# Binder changes against an FHA domain-containing protein from a Chloroflexota bacterium

Target, FHA domain-containing protein: MVRLSECGLPLENAPAFEAPDLAPPKLAVNDRTLQIPLQVELVIGRADPAREWMPDIDLLPFGGTSAAGVSRRHARLVWYGHWQIEDLDSANGTLLDRQRIEPHKPHDLKPGAIIQIGKLYLVYYG

Starting antibody Fv, VH then VL, each chain numbered sequentially: VH: QVQLVESGGGLIQPGGSLRLSCAASGFTSDDIMFSWVRQAPGKGLEWVSVIYLDTFPYYADSVKGRFTISRDNSKNTLYLQMNSLRAEDTAVYYCARFSLAHLNLDYWGQGTLVTVSS VL: QSALTQPPSASGSPGQSVTISCTGTSSNLLGYGPLSWYQQHPGKAPKLMIYEVSNRPSGVPDRFSGSKSGNTASLTVSGLQAEDEADYYCSSGPGSGSLGVFGGGTKLTVL

Predicted structure:
Amino acid sequence: MVRLSECGLPLENAPAFEAPDLAPPKLAVNDRTLQIPLQVELVIGRADPAREWMPDIDLLPFGGTSAAGVSRRHARLVWYGHWQIEDLDSANGTLLDRQRIEPHKPHDLKPGAIIQIGKLYLVYYG
Amino acid sequence: QVQLVESGGGLIQPGGSLRLSCAASGFTSDDIMFSWVRQAPGKGLEWVSVIYLDTFPYYADSVKGRFTISRDNSKNTLYLQMNSLRAEDTAVYYCARFSLAHLNLDYWGQGTLVTVSS
Amino acid sequence: QSALTQPPSASGSPGQSVTISCTGTSSNLLGYGPLSWYQQHPGKAPKLMIYEVSNRPSGVPDRFSGSKSGNTASLTVSGLQAEDEADYYCSSGPGSGSLGVFGGGTKLTVL
């Protein structure tokens, strides 16, 4: 269980934000598994150091550049007892199992799902 | 250097069982998708099974319930357990790696022949 | 029947160009997804020739090219050589909850 203030500091007196079954999503890109923080919301995109921007899941090290069609805030994963993916109105869209998903609409992730973000493919496997 | 070597093929009667092995070298524990592909004599290629790491197997409808794909990371080996074999399962069986980076089968073994005949 | 349809044969003389088509039975199969081409000589394992519609792996000659228009992908072999005589398969790889598919194959004959 993780409790955070708006600035990311732990809140000792806040009502518990319970996520009892929360586990990091298991993702791979470029045949590599990702190290993913334990959070209920994870932004996927490319880092932009000039703007001091870092997504929770940074695709830049895997070739996820602007030229590869990856937005700074491309998609997000959100926990609602299971993982969902949502396109954040990215420049090139997000494909889930070869279907472009509607921006700002959550879609369930099933194990084995292939997510296309620009020229990169991710697999969700649990 | 990536290599895949299949073994375990042979002649078997209908209703029999065989286990195919695919010894993998040059892969890391992070390589995530492997496949079995078969080819009946004189025919085209057919996907048989895929496994994501060691967790999420998928099968062709023609083999569901009879074939089981698995992976032993300690031996760096991929398996295909084939039960209740039928004449139409006669084929060369290839193991292959599916590259998520490029969505292709970039490394193939040499294949192993399975013949199902009375 | 494969969901990817190829002509069963194609032919050309040395130095000519030959195009092999691969047509999906669903626009979602080719309209949004990548496609690969494999070459197979008799008695040998398939070899990847084209991936993501039009890219060549290292070591594949540039006389092999791929393209897509609508629901049809094409493999073009220019400057045809004797060693190009082989079977050619298009394929759409596996996805969530489903296996990929191979086309039925095209036997390319060099005359």

Every structure and every binding outcome below is computed; nothing here has been measured.

## VH CDR1 and CDR2

The first round makes one change, VH D31→S, in CDR1. The old aspartate sits near target D31 without a settled contact. The change is predicted to be advantageous, and S31 joins the working design. The serine now packs against target D31 and R32. Elsewhere, VH F56 gains contact with target G126, and VL S96 hydrogen-bonds to target D97. A likely reason is that a small neutral side chain removes the repulsion between two acids.

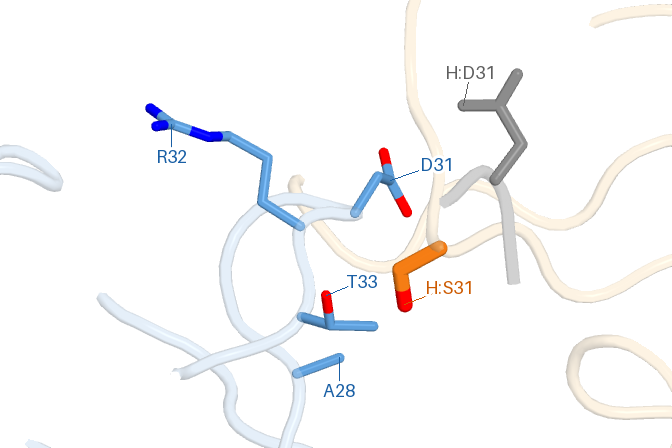
Close-up of VH D31→S with target residues A28, D31, R32 and T33; the old side chain is gray, the new one orange and the target blue. In every panel, a dashed line is a polar contact in that particular model; the text goes by what most predictions agree on, which may be fewer bonds.

The next round takes VH F56→L/Y58→D, both in CDR2. F56 packs against target P111, Y125 and G126. Y58 lies against target P111 and G112, and its side chain hydrogen-bonds to the backbone of P111. Predicted affinity falls steeply, so the working design stands. The model finds no dependable placement for the variant, so its contacts cannot be read. Putting a charge at 58, beside proline and glycine, may be part of the problem, though the two changes are not separated.

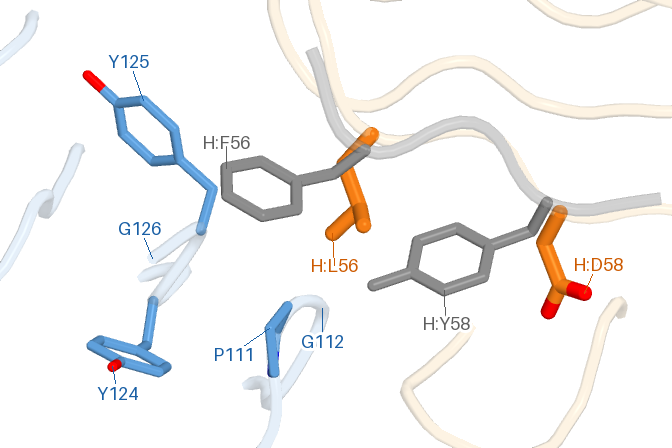
Close-up of VH F56→L/Y58→D with target residues P111, G112, Y124, Y125 and G126.

## VH CDR2 with VL CDR1

This round combines VH Y52→L with VL G31→Y/Y32→P. VH Y52 packs against target V123 and Y125. VL G31 lies near target D97, R98 and Q99, and the backbone of VL Y32 hydrogen-bonds to target R98. The variant comes out behind in the prediction, and the working design is kept. Its pose is too uncertain to show new contacts. Leucine removes an aromatic ring from VH CDR2, which may contribute, but the VL changes could matter as much.

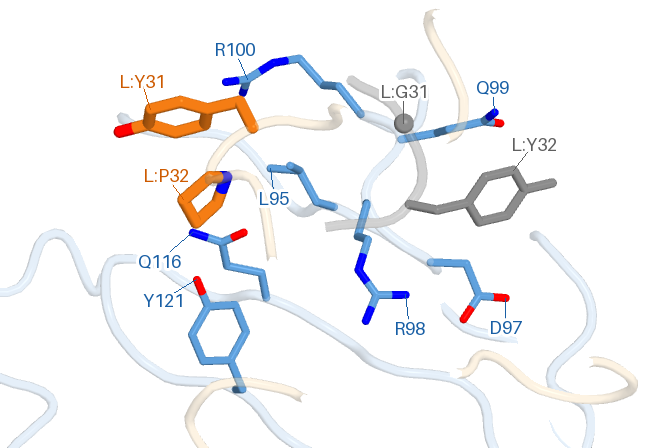
Close-up of VL G31→Y/Y32→P, with the variant laid onto the earlier design's pose, near target L95, D97, R98, Q99, R100, Q116 and Y121.

## The CDR3 loops

Here the changes are VH S99→P and VL G95→E/G97→Y. VH S99 is close to target D31. VL G95 sits among target D97, R98, G112 and I114, and VL G97 is beside target P111; none of the three makes a firm contact. The variant is expected to be a far weaker binder and is set aside. No reliable pose emerges. Both VL changes put a much larger side chain where glycine had been, so crowding is a plausible cause.

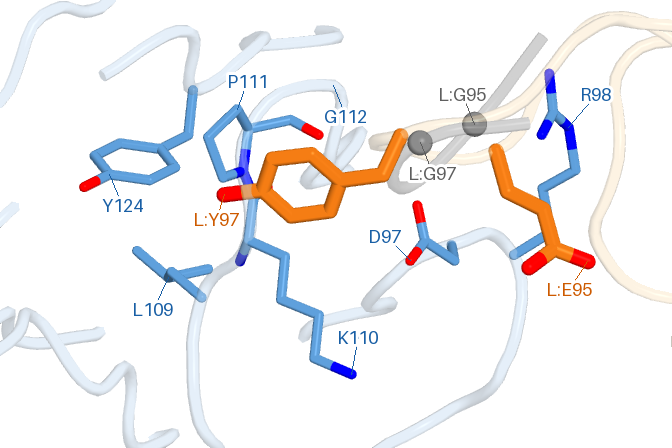
Close-up of VL G95→E/G97→Y, with the variant laid onto the earlier design's pose, near target D97, R98, L109, K110, P111, G112 and Y124.

## VH CDR2 and the tip of VL CDR1

The next pair is VH Y52→F and VL L30→A. Y52 still packs against target V123 and Y125, while L30 only grazes target R98. The pair is predicted to be tolerated, with affinity about level, and the working design does not change. F52 keeps both contacts and adds target G112; A30 has no lasting contact. VH I32 also comes to pack on target D31. Phenylalanine keeps the aromatic ring, which probably explains why so little is lost.

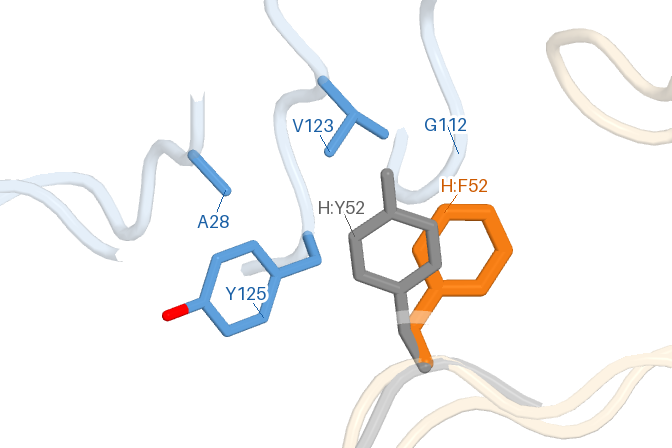
Close-up of VH Y52→F with target residues A28, G112, V123 and Y125.

VH Y52→F returns in the following round, now with VH D30→F and VL L30→W/G33→R. The contacts of Y52 and L30 are as before; VH D30 lies near target D31 and T33, and VL G33 near target R98. Predicted binding is weaker, and the working design stays. The variant has no trustworthy pose. Since Y52→F is tolerated in the round above, the other three changes are the likelier source. Arginine at VL 33 would bring like charge near target R98, but its share cannot be isolated.

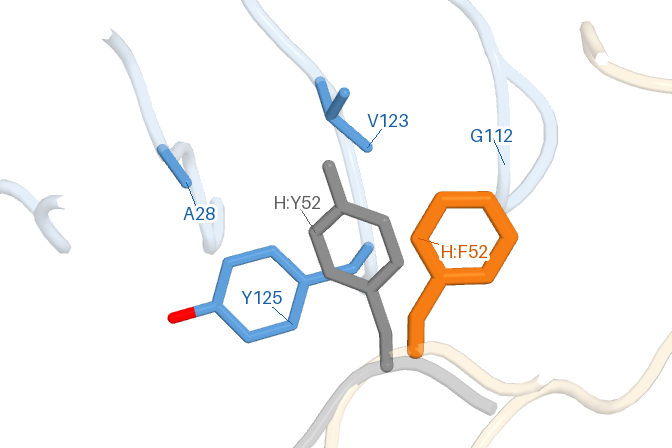
Close-up of VH Y52→F with target residues A28, G112, V123 and Y125.

VL L30→F is then tried alone, replacing the leucine that grazes target R98. The change is predicted to be tolerated, with no real gain or loss, and is not carried forward. F30 has no lasting contact. VH I32 now packs on target A28 and D31, while the backbone hydrogen bond from VL G93 to target R98 disappears. Position 30 seems to lie at the margin of the interface, where side-chain size matters little.

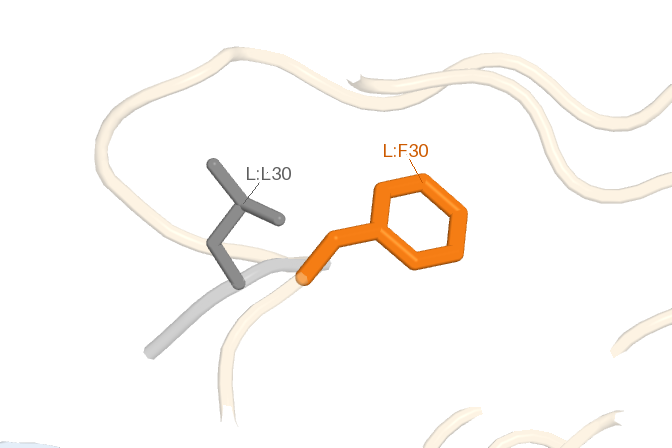
Close-up of VL L30→F, with no target residue close enough to be drawn.

## From VH CDR1 to VL CDR2

Four changes come together: VH S29→H/L53→I/L103→E and VL E52→S. S29 has no lasting contact. L53 packs on target Y125, L103 packs on target Y121, and VL E52 is near Y121 too. The variant falls behind in the prediction and is dropped. Its pose is unresolved. An acid in place of L103 gives up an apolar side chain that packs on target Y121, a plausible but unisolated cause.

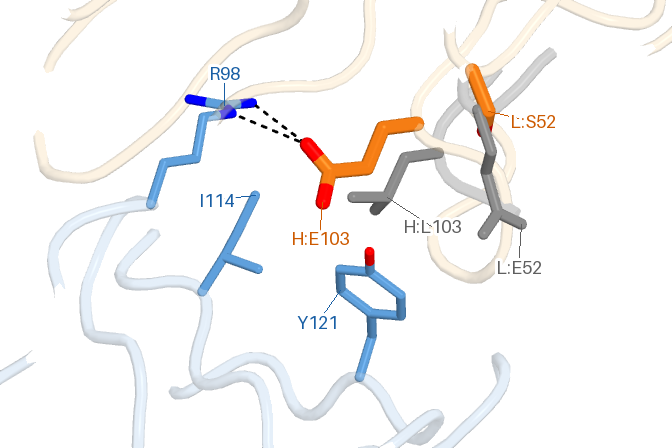
Close-up of VH L103→E and VL E52→S with target residues R98, I114 and Y121.

## VH CDR2 with VL CDR3

This round pairs VH Y58→L with VL G95→S. Y58 has its hydrogen bond to the backbone of target P111 and its packing on P111 and G112; G95 is near target D97, R98, G112 and I114. Predicted affinity rises by a large margin, and both changes enter the working design. L58 keeps no lasting contact, whereas S95 packs on target R98. VH L53 gains target T33, F56 trades G126 for G112, and L100 gains V29. The contacts do not fully explain so large a gain, especially with a hydrogen bond lost, and the two changes are not separated.

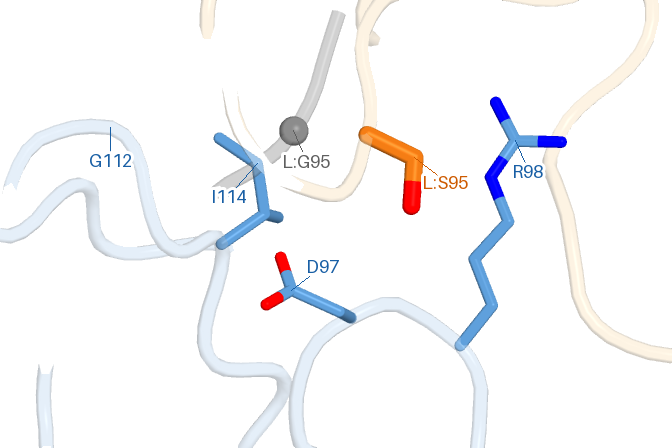
Close-up of VL G95→S with target residues D97, R98, G112 and I114.

## The CDR3 loops and their CDR1 neighbors

The changes are VH M33→H/A101→Q and VL Y32→D/G97→D. M33 lies near target A28, D31 and V123, and A101 near N30, D31 and Y121. VL Y32 packs on target L95 and R98, and G97 shares a backbone-to-backbone hydrogen bond with target G112. The variant is expected to be a stronger binder and becomes the working design. H33 hydrogen-bonds to the backbone of target N30, and Q101 packs on N30. D32 forms a salt bridge with target R100, and D97 one with target K110. VL E52 gains a hydrogen bond to target Y121, while hydrogen bonds from VH L100 to D31 and VL S92 to R98 are lost. Opposite charges probably help, though no single change can take the credit.

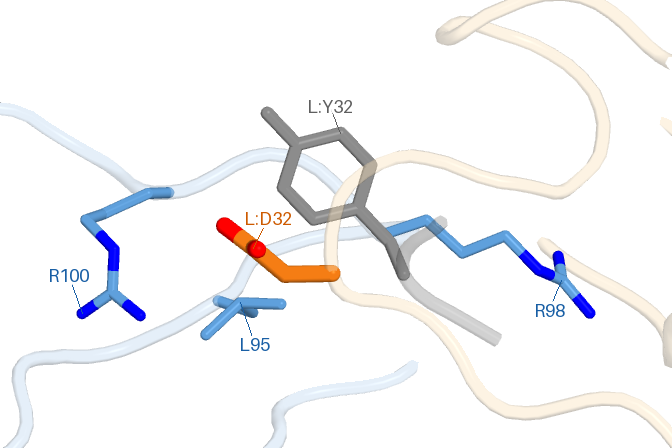
Close-up of VL Y32→D with target residues L95, R98 and R100.

Next come VH L103→R and VL S27→T/G93→T. L103 packs on target I114 and Y121, S27 lies near target Q99, and the backbone of G93 hydrogen-bonds to target R98. The set is predicted to be severely damaging, so the working design remains. No new contact can be trusted. Arginine puts a charge where leucine had met an apolar and an aromatic residue, a likely but unproven contributor.

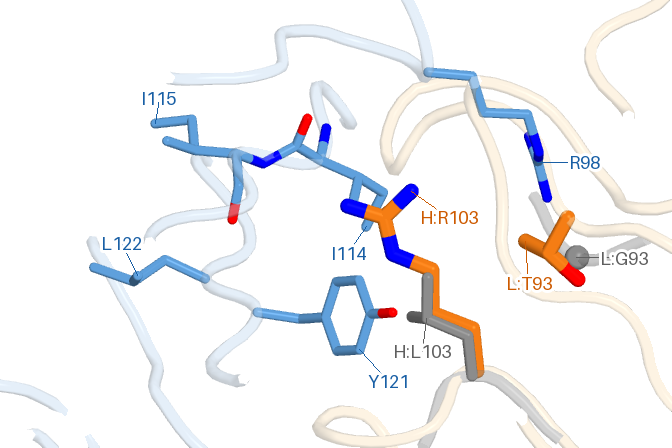
Close-up of VH L103→R and VL G93→T, with the variant laid onto the earlier design's pose, near target R98, I114, I115, Y121 and L122.

The following set is VH T55→I/H102→L and VL G33→I/D97→I. T55 is near target Y125, H102 near Y121, and G33 near L95 and R98; D97 holds its salt bridge with target K110. Predicted binding is much weaker, and nothing is carried forward. The pose is again unclear. Isoleucine at VL 97 cannot pair with the lysine's charge, which may account for some of the loss.

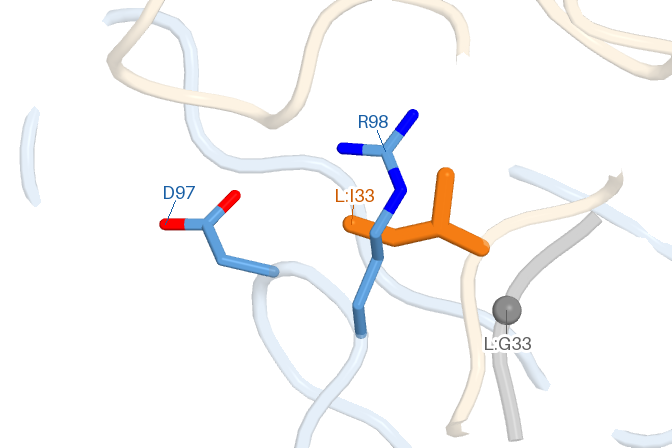
Close-up of VL G33→I, with the variant laid onto the earlier design's pose, near target D97 and R98.

## VH loops facing the acidic and basic patches

This round takes VH S29→R/L53→E and VL S92→W/S95→Q. S29 has no lasting contact, L53 packs on target Y125, S92 is near R98, and S95 packs on target D97. The variant comes out far behind in the prediction and is rejected. Here the new contacts are visible: E53 hydrogen-bonds to target T33 and Y125, W92 packs on R98, and Q95 still packs on D97. Yet R29 sits near target R32, and the salt bridges from VL D32 and D97 are gone. The lost charge pairs may outweigh the gains.

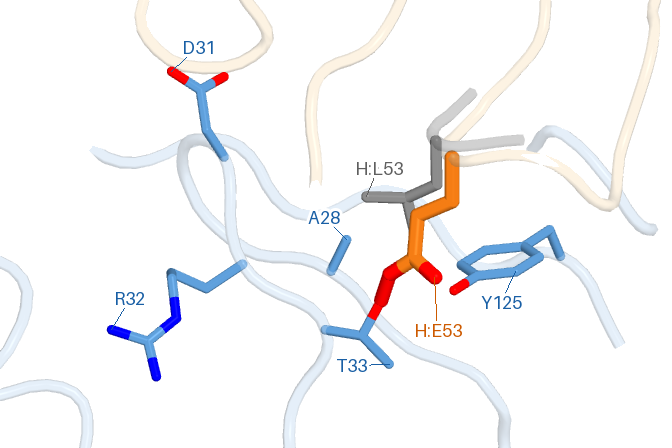
Close-up of VH L53→E with target residues A28, D31, R32, T33 and Y125.

## VL CDR1 and the VL CDR3 turn

VL L29→Y is tested alone; the leucine only skirts target R98. It is predicted to be tolerated, leaving affinity about the same, and the working design is unchanged. Y29 finds no lasting contact, which fits a position with little part in binding.

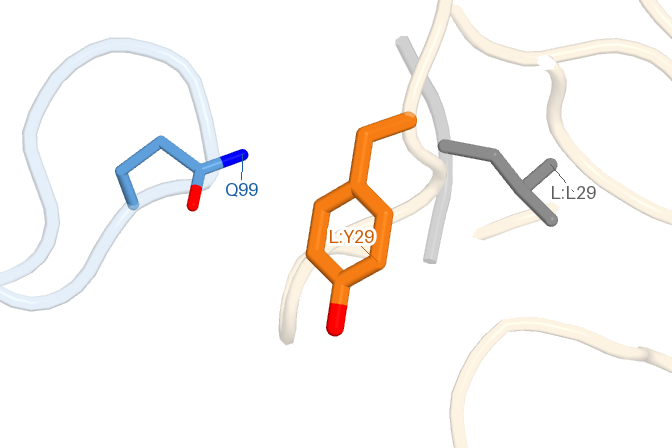
Close-up of VL L29→Y, with the old binder laid onto the new pose, near target Q99.

Three changes follow: VH H102→I and VL G93→Y/S95→N. H102 is near target Y121, the backbone of G93 hydrogen-bonds to R98, and S95 packs on D97. Predicted affinity falls, and the working design holds. I102 has no lasting contact. Y93 keeps the backbone hydrogen bond and packs on R98 and I114, and N95 still packs on D97. However, VL D32 loses its salt bridge with target R100, and VL S96 its backbone hydrogen bond to D97. Those losses may offset the added packing.

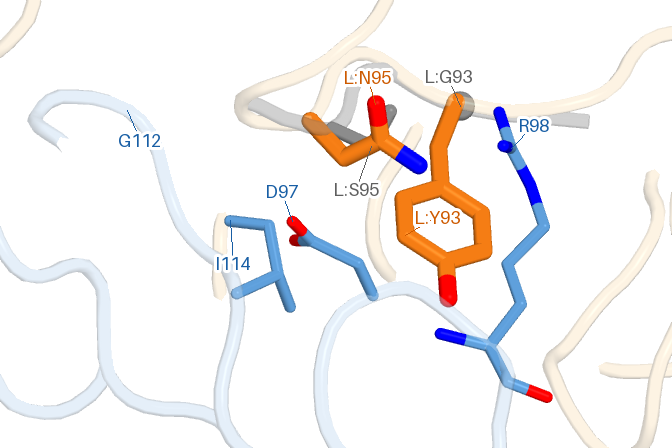
Close-up of VL G93→Y/S95→N with target residues D97, R98, G112 and I114.

## VH CDR3 against VL CDR1

The set is VH S29→I/L103→N and VL D32→E/S95→N. S29 has no lasting contact, L103 packs on target I114 and Y121, D32 packs on L95 and pairs with R100, and S95 packs on D97. The variant is expected to be a much weaker binder and goes no further. N103 turns to target R98, E32 makes no lasting contact despite keeping its negative charge, and VH L100 loses A28 and V29. Replacing apolar L103 with a polar side chain likely contributes, but the changes are not separated.

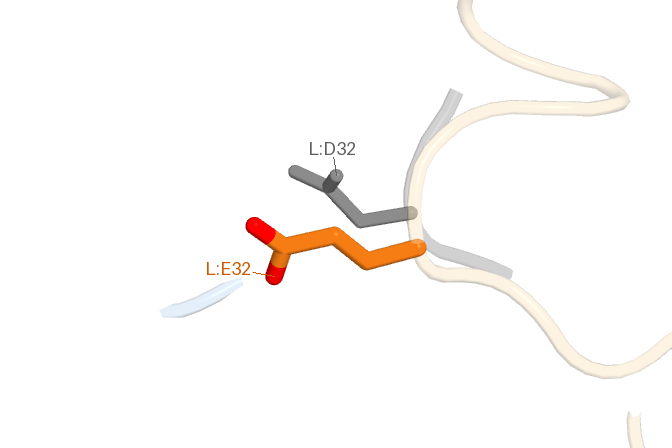
Close-up of VL D32→E, with the old binder laid onto the new pose and no target residue close enough to be drawn.

## VH CDR1 and the VL framework side

This round makes VH I32→N and VL L35→V/V53→T. I32 packs on target D31, while L35 and V53 have no lasting contact. The set is predicted to be advantageous and enters the working design. None of the three new residues makes a lasting contact, and VH Q101 loses its packing on N30. The contacts therefore do not explain the gain. A polar residue may simply suit the space near charged D31 better than isoleucine.

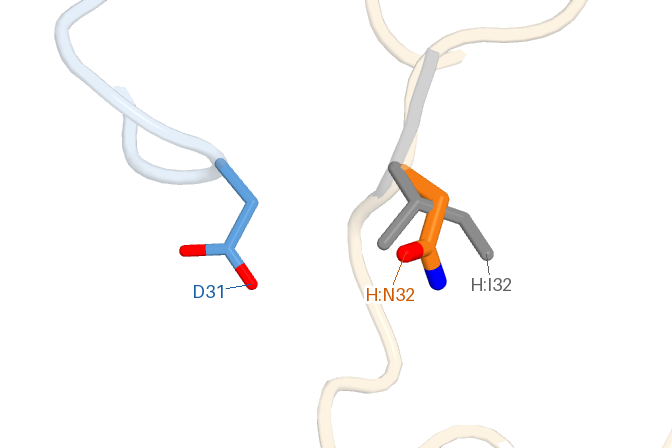
Close-up of VH I32→N with target residue D31.

## The assembled interface

The working design at this point is the overall best, and it is predicted to bind far more strongly than the start. Its modelled interface is confident.

Best design, VH then VL: VH: QVQLVESGGGLIQPGGSLRLSCAASGFTSDSNHFSWVRQAPGKGLEWVSVIYLDTFPLYADSVKGRFTISRDNSKNTLYLQMNSLRAEDTAVYYCARFSLQHLNLDYWGQGTLVTVSS VL: QSALTQPPSASGSPGQSVTISCTGTSSNLLGDGPVSWYQQHPGKAPKLMIYETSNRPSGVPDRFSGSKSGNTASLTVSGLQAEDEADYYCSSGPSSDSLGVFGGGTKLTVL

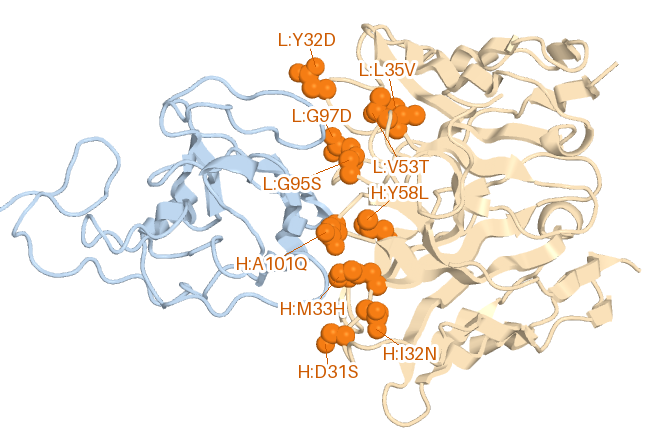
The whole final complex, with the target pale blue, the binder pale orange and the side chains that differ from the start shown as orange spheres.

## What this target wants from a binder

The predictions favor an apolar VH core. L100 packs on target A28, V29, N30 and V123, and L103 on I114 and Y121. Glutamate, arginine and asparagine at 103 all sit in variants that fall behind, always with other changes. In VH CDR2, F56 covers P111, G112 and Y125. Position 52 appears to want an aromatic ring: phenylalanine is tolerated, while leucine appears only in a weaker set. Position 58 can take leucine, but aspartate appears in a sharply weaker pair.

Near target D31, small or polar neutral side chains look best. Only D31→S is shown to help by itself.

The VL side favors acids facing target R100 and K110, at positions 32 and 97. Glutamate at 32 is no proven substitute for aspartate. Position 95 favors a small serine; glutamate, glutamine and asparagine appear only in weaker sets. S96 bonds to target D97 and G112 and is worth keeping, though it is never varied. Glycine is the safer choice at 93, since threonine and tyrosine both come with losses, again in company.

VL 29 and 30 tolerate change and offer little to gain. What to avoid, on this evidence, is charge in the apolar core, bulk in place of the VL glycines, and the loss of the acids that face the target's basic residues.